# Side-chain swaps in a nanobody against 5-carboxymethyl-2-hydroxymuconate Delta-isomerase

Target, 5-carboxymethyl-2-hydroxymuconate Delta-isomerase from Pseudomonas aeruginosa: MPHLVIEATANLRLETSPGELLEQANAALFASGQFGEADIKSRFVTLEAYRQGTAAVERAYLHACLSILDGRDAATRQALGESLCEVLAGAVAGGGEEGVQVSGGEEGVQV

Starting nanobody, numbered sequentially along the chain: EVQLLESGGGLVQAGDSLRLSCAASGRTSSLKQVGWFRQAPGKEREFVAAINLKGGTTYYADSVKGRFTISRDNAKNTVYLQMNSLKPEDTAIYYCAAALFPSSRFYNLERVYLYWGQGTQVTVSS

All structures and binding outcomes here were predicted from computer models, and none was measured.

## CDR3 along the target's helices

Trial 1 made two swaps in the binder's CDR3, p.Phe106Tyr and p.Leu114Ser. Phe106 had rested against the target's Ser32, while Leu114 only grazed the target's Glu23. The pair was predicted to bind better and became the parent sequence. Tyr106 kept the Ser32 contact, and Ser114 had no lasting partner. Adding a hydroxyl to the ring or removing a little-used hydrophobic side chain could have helped, but the contacts did not show which.

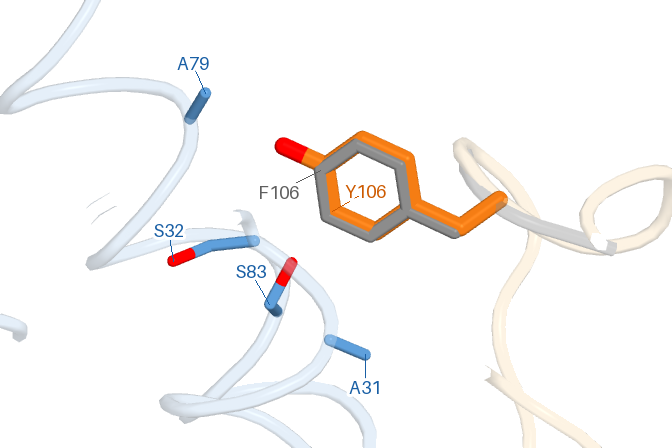
The p.Phe106Tyr swap near target Ala31, Ser32, Ala79 and Ser83, with the old side chain gray, the new one orange and target residues blue. Each close-up shows one of several predicted models, with close polar atoms joined by dashes; only those that persist from model to model count as bonds in the text.

Trial 2 combined p.Ser104Glu and p.Arg105Lys. Ser104 had hydrogen-bonded to target Glu86, through its backbone as well, and Arg105 had lain against target Ala79 while forming a salt bridge with Glu82. Predicted affinity decreased. Glu104 put a negative charge beside Glu86, and Lys105, although still positive, lost the bridge. The binder's Lys54 also lost its salt bridge to target Glu15. Charge repulsion and the missing polar bonds probably outweighed some new packing by binder residues 111 and 112.

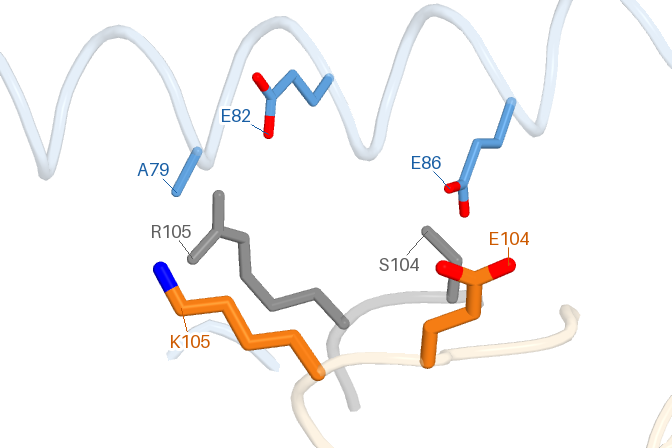
The p.Ser104Glu and p.Arg105Lys swaps with target Ala79, Glu82 and Glu86.

Trial 3 tested p.Val112Ala alone, at a CDR3 position that only brushed target Ala31. It ranked higher and was carried forward. Ala112 touched Ala31 just as lightly, and the binder's Pro102 eased away from target Glu86. No new contact explained the gain, though a smaller side chain may have let the loop settle more comfortably.

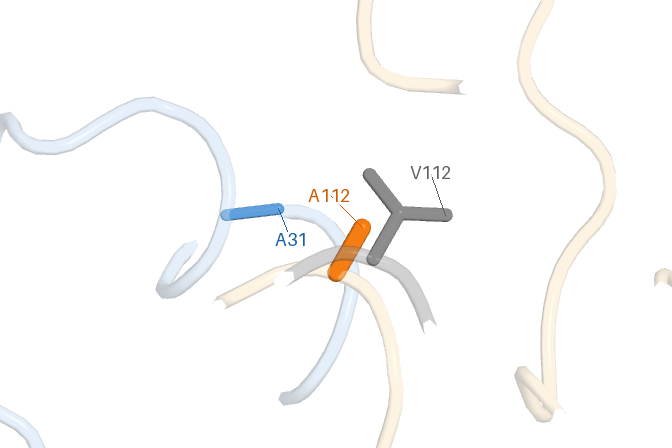
The p.Val112Ala swap beside target Ala31.

Trial 4 paired p.Tyr106Glu with p.Ala112Val. In the parent sequence, Tyr106 covered target Ala31 and Ser32, and Ala112 skimmed Ala31. The variant was predicted to bind far worse. Glu106 hardly reached Ala31, Val112 added nothing, and the binder's Arg105 left target Ala79. Restoring valine undid the previous gain, and a carboxylate was probably a poor substitute for a ring on this uncharged patch.

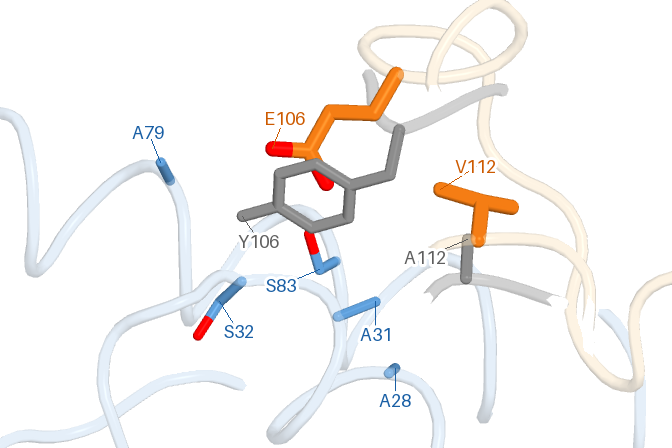
The p.Tyr106Glu and p.Ala112Val swaps, with target residues including Ala31, Ser32 and Ala79.

Trial 5 introduced p.Phe101Met and p.Ala112Asp. Phe101, also in CDR3, had nestled against target Ala27, Ala28, Ala31 and Val87, while Ala112 lay at the edge of Ala31. The design ranked far lower, and the model could not place it reliably on the target. That left no contacts to interpret. A flexible methionine may have covered the hydrophobic patch less well than a flat ring, or aspartate may have been unwelcome so near it.

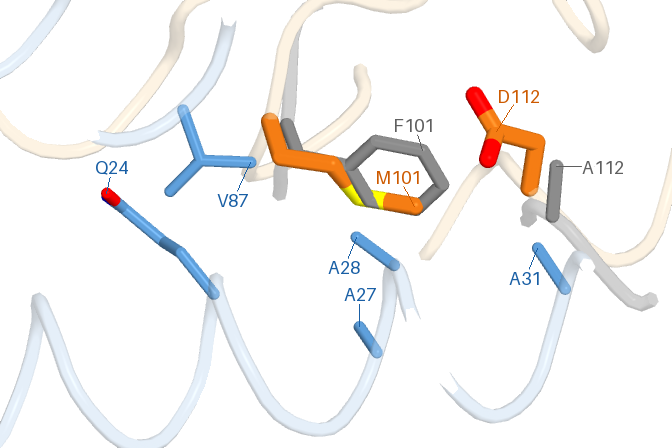
The p.Phe101Met and p.Ala112Asp swaps, with target Gln24, Ala27, Ala28, Ala31 and Val87.

## CDR2, CDR3 and the target's glutamates

Trial 6 made p.Lys54Tyr in CDR2 and p.Ser104Arg in CDR3. Lys54 had formed the salt bridge with Glu15 in a target loop, and Ser104 had hydrogen-bonded to target Glu86. Together the swaps were predicted to be harmful. Tyr54 found no stable contact, and Arg104 only just reached Glu86 despite its opposite charge. Either loss could have been responsible. The short serine seemed to offer a geometry that the long arginine could not reproduce.

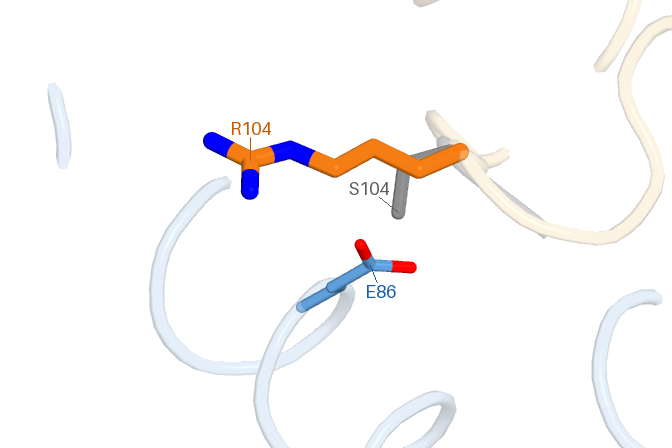
The p.Ser104Arg swap next to target Glu86.

Trial 7 brought together p.Leu100Phe and p.Tyr106Arg. Leu100, in CDR3, had leaned on target Glu23 and made a backbone hydrogen bond to Gln24, while Tyr106 lay over target Ala31 and Ser32. Predicted affinity decreased sharply. Yet Phe100 kept leucine's contacts and spread onto Gln24 and Ala27, and Arg106 kept its packing and added hydrogen bonds to Ser83 and the Ala31 backbone of the target. The contacts did not explain the drop, although partly burying a charged group can cost more than its hydrogen bonds repay.

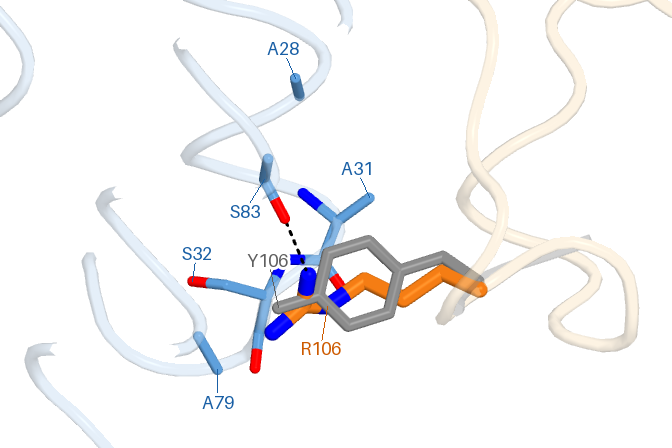
The p.Tyr106Arg swap, with target residues including Ala31, Ser32 and Ser83.

## Around the target's Ala31

Trial 8 enlarged two CDR3 residues with p.Leu109Trp and p.Ala112Tyr. Both had made only glancing contact with target Ala31. This version was predicted to bind worse. Tyr112 did press against Ala31, and Trp109 skimmed target Ala31, Ser32 and Gly33. However, the binder's Ser104 lost its hydrogen bonds to Glu86, and its Lys54 lost the bridge to Glu15. The added bulk may have nudged the binder away from those polar partners.

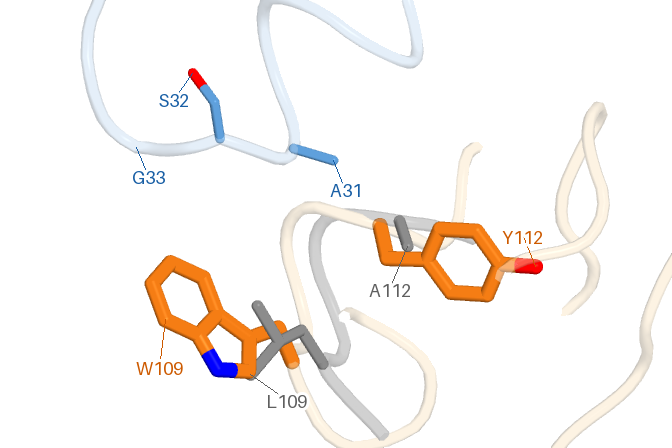
The p.Leu109Trp and p.Ala112Tyr swaps beside target Ala31, Ser32 and Gly33.

Trial 9 combined p.Tyr106Arg with p.Ser114Arg. Tyr106 had sat on target Ala31 and Ser32, whereas Ser114 had no regular contact. The swaps were predicted to destabilize the complex greatly. Arg106 again hydrogen-bonded to target Ser83 and the Ala31 backbone, and Arg114 gained a salt bridge with target Glu23, so the contacts gave no clear reason. Its presence in two large losses made Arg106 the natural suspect, but it was never tested alone.

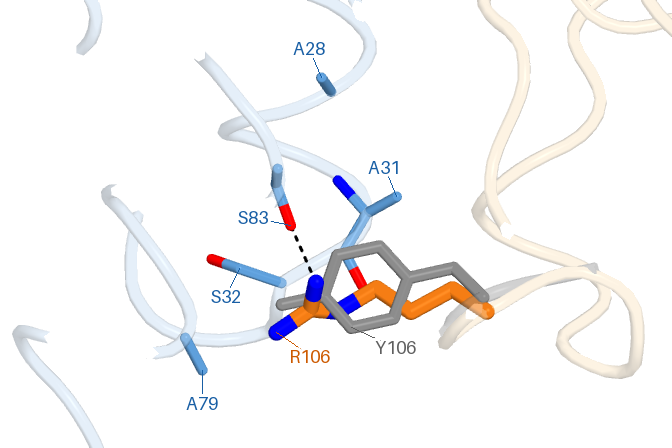
The p.Tyr106Arg swap near target Ala28, Ala31, Ser32, Ala79 and Ser83.

Trial 10 replaced two rings with small polar groups through p.Phe101Ser and p.Tyr106Asn. Phe101 had spanned target Ala27, Ala28, Ala31 and Val87, and Tyr106 had covered Ala31 and Ser32. The result ranked lower. Ser101 retained only Ala28 and Asn106 only Ala31, and the salt bridge from binder Lys54 to target Glu15 disappeared. The shorter side chains probably left too much of the helical surface uncovered.

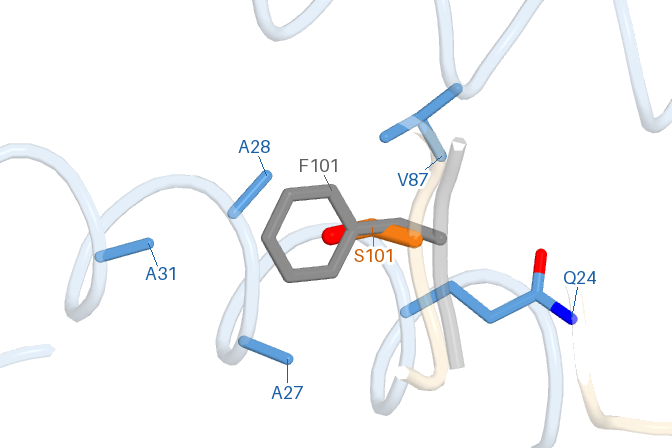
The p.Phe101Ser swap, with target residues including Ala27, Ala28, Ala31 and Val87.

Trial 11 tried p.Phe101Val and p.Ala112Val. Phe101 had linked the target's alanine cluster to Val87, and Ala112 had scarcely met Ala31. Predicted affinity decreased steeply, and no trustworthy bound arrangement emerged. Valine is hydrophobic but may have been too short to do the ring's job at 101. Valine at 112 had already ranked below alanine, so both swaps could have contributed.

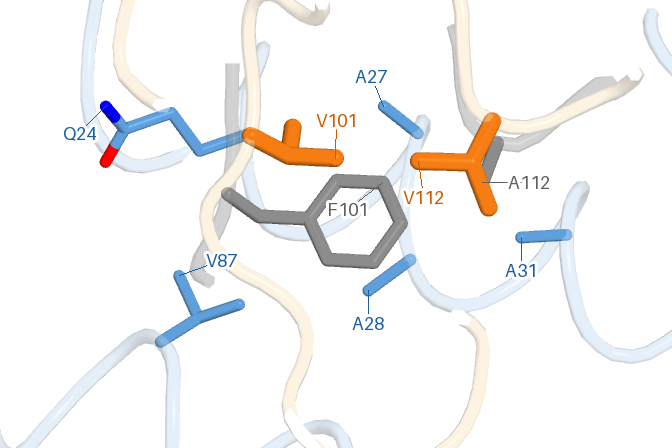
The p.Phe101Val and p.Ala112Val swaps, with target Gln24, Ala27, Ala28, Ala31 and Val87.

Trial 12 made p.Pro102Ala and p.Leu109Val in CDR3. Pro102 had only grazed target Glu86, and Leu109 had only grazed target Ala31. The pair was predicted to stabilize the complex and became the new parent sequence. Ala102 and Val109 made the same faint contacts, leaving the gain unexplained. Releasing proline's backbone constraint or trimming the leucine may have helped neighboring residues fit.

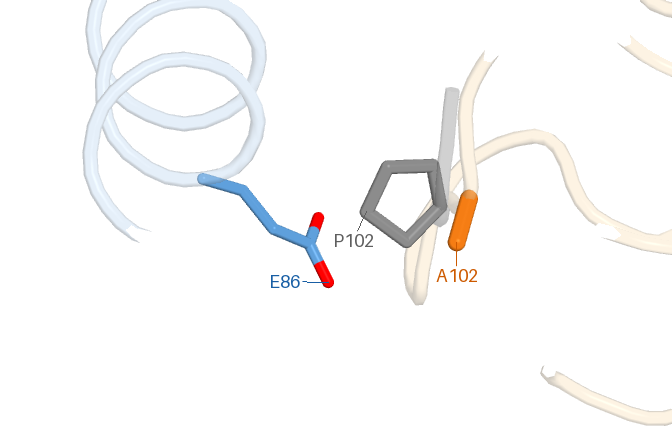
The p.Pro102Ala swap beside target Glu86.

Trial 13 paired p.Ser104His with p.Arg111Ile. Ser104 had held target Glu86 by hydrogen bonds. Arg111, further along CDR3, had rested on target Phe30 and Ala31 and hydrogen-bonded to the backbone of Phe30 and Phe35. The design was predicted to bind worse. His104 still bonded to Glu86 but lost the backbone hydrogen bond. Ile111 preserved the packing, but its side chain had no donors for the target's backbone. Those lost bonds were the likely cost, though the two shares could not be separated.

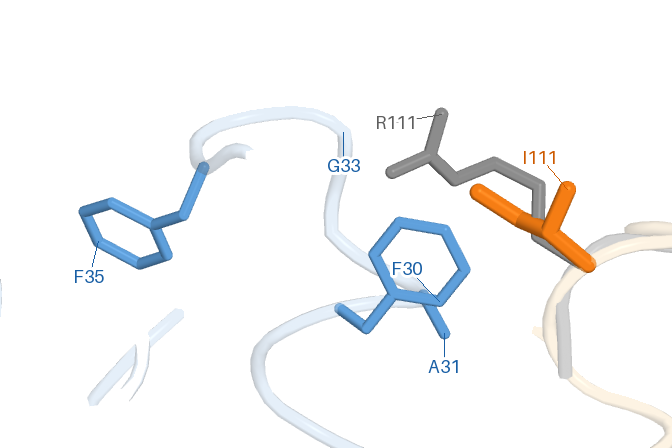
The p.Arg111Ile swap among target Phe30, Ala31, Gly33 and Phe35.

Trial 14 changed one residue, with p.Val109Trp. Val109 had been in marginal contact with target Ala31. The swap was predicted to be harmful. Trp109 merely brushed Ala31 and Ser32, while the binder's Leu100 lost its backbone hydrogen bond to target Gln24. As in trial 8, the large ring gained little and may have disturbed how the rest of CDR3 sat.

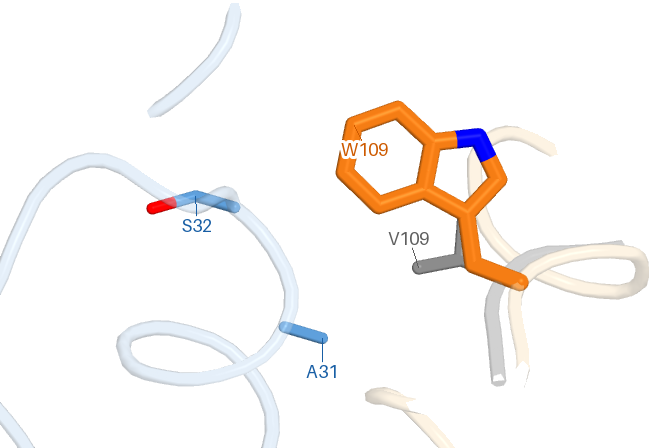
The p.Val109Trp swap beside target Ala31 and Ser32.

## The face formed by the two target helices

Trial 15 combined p.Phe101Arg and p.Arg105Glu. Phe101 by then touched target Gln24 as well as Ala27, Ala28, Ala31 and Val87, and Arg105 lay on target Ala79 and paired with Glu82. The variant ranked far lower, and the model found no dependable way to dock it. In the parent's arrangement, one swap would have put a charge on a mostly hydrophobic patch and the other an acid beside Glu82. Either could plausibly have disrupted the interface.

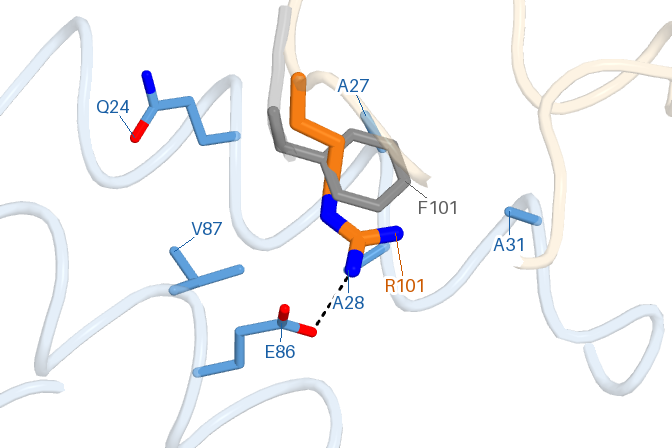
The p.Phe101Arg swap, with target residues including Ala27, Ala28, Ala31 and Val87.

Trial 16 tested p.Tyr106Pro alone. In this parent sequence, Tyr106 reached from target Ala31 and Ser32 to Ser83 on the other helix. Predicted affinity decreased by a large margin. Pro106 touched only Ala31, and the binder lost both Leu100's hydrogen bond to Gln24 and Arg105's contact with Ala79. A new hydrogen bond from binder Ser103 to target Glu86 did not compensate. Proline removed the aromatic surface and probably also strained the loop.

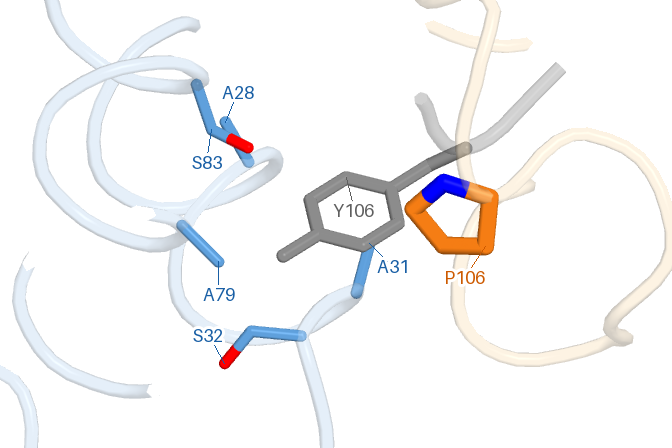
The p.Tyr106Pro swap, with target residues including Ala31, Ser32, Ala79 and Ser83.

Trial 17 introduced p.Phe101Tyr and p.Arg105Phe. Phe101 had covered the target patch from Gln24 to Ala31 along with Val87, and Arg105 had engaged target Ala79 and Glu82. The combination was predicted to destabilize the complex. Tyr101 kept Gln24, Ala27 and Ala28 but lost Ala31 and Val87. Phe105 lay against target Glu82, Ser83 and Glu86 with no charge to offer them. The hydroxyl may have displaced the ring at 101, though losing the salt bridge could equally have explained the result.

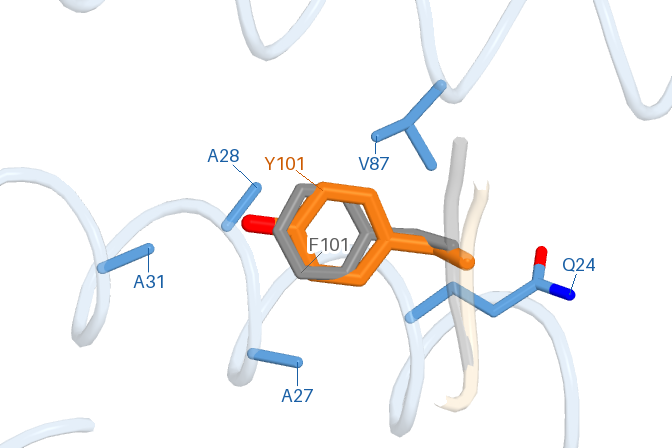
The p.Phe101Tyr swap, with target Gln24, Ala27, Ala28, Ala31 and Val87.

Trial 18 made p.Tyr106Glu by itself, replacing the ring that lay across target Ala31, Ser32 and Ser83. It was predicted to bind worse. Glu106 retained only Ala31, and the binder's Arg105 again came away from target Ala79. Glutamate here was therefore unfavorable even without the valine of trial 4, probably because it covered less surface and brought negative charge to an already acidic face.

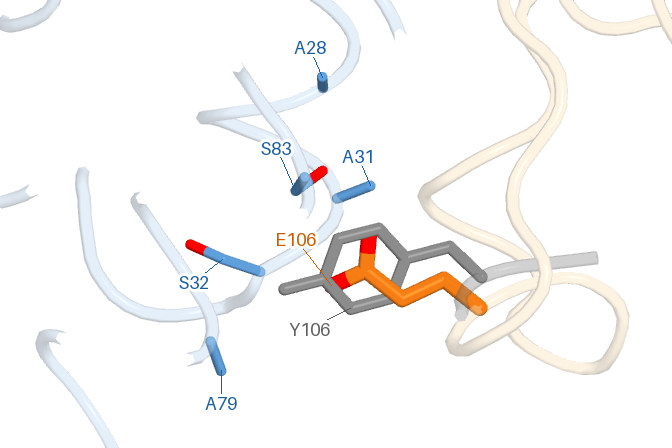
The p.Tyr106Glu swap near target Ala28, Ala31, Ser32, Ala79 and Ser83.

## What the predictions favored at this site

The best design came from trial 12 and carried p.Pro102Ala, p.Phe106Tyr, p.Leu109Val, p.Val112Ala and p.Leu114Ser. It was predicted to bind far better than the starting nanobody, with moderate confidence in the modeled interface.

Final sequence: EVQLLESGGGLVQAGDSLRLSCAASGRTSSLKQVGWFRQAPGKEREFVAAINLKGGTTYYADSVKGRFTISRDNAKNTVYLQMNSLKPEDTAIYYCAAALFASSRYYNVERAYSYWGQGTQVTVSS

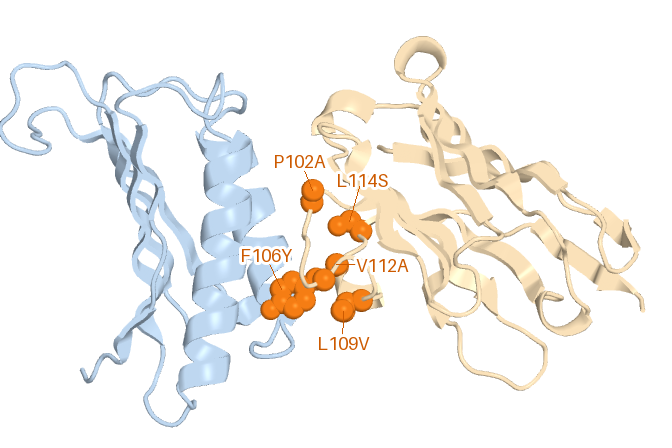
The whole final complex, with the target pale blue, the binder pale orange and the side chains that differ from the start as orange spheres.

The predictions favored two aromatic rings over the target's helices: Phe101 on Gln24, Ala27, Ala28, Ala31 and Val87, and Tyr106 across Ala31, Ser32 and Ser83. Every design that replaced either one ranked lower, although Phe101 was only ever changed alongside another residue. Leu100 extended this surface to target Glu23 and Gln24.

Around the rings, the favored binder residues were positive or able to donate hydrogen bonds. Arg105 paired with target Glu82, Lys54 with Glu15, and the untested CDR1 residue Lys32 with Glu20. The short Ser104 bonded to target Glu86, and Arg111 to the backbone of Phe30 and Phe35.

At the margins the predictions leaned toward small side chains, with Ala102, Val109, Ala112 and Ser114, of which only Ala112 was shown to help alone. They argued against bulk at 109 and 112, proline or charge at 106, acids facing the target's glutamates, and trading a well-seated ring or polar bond simply for more contacts.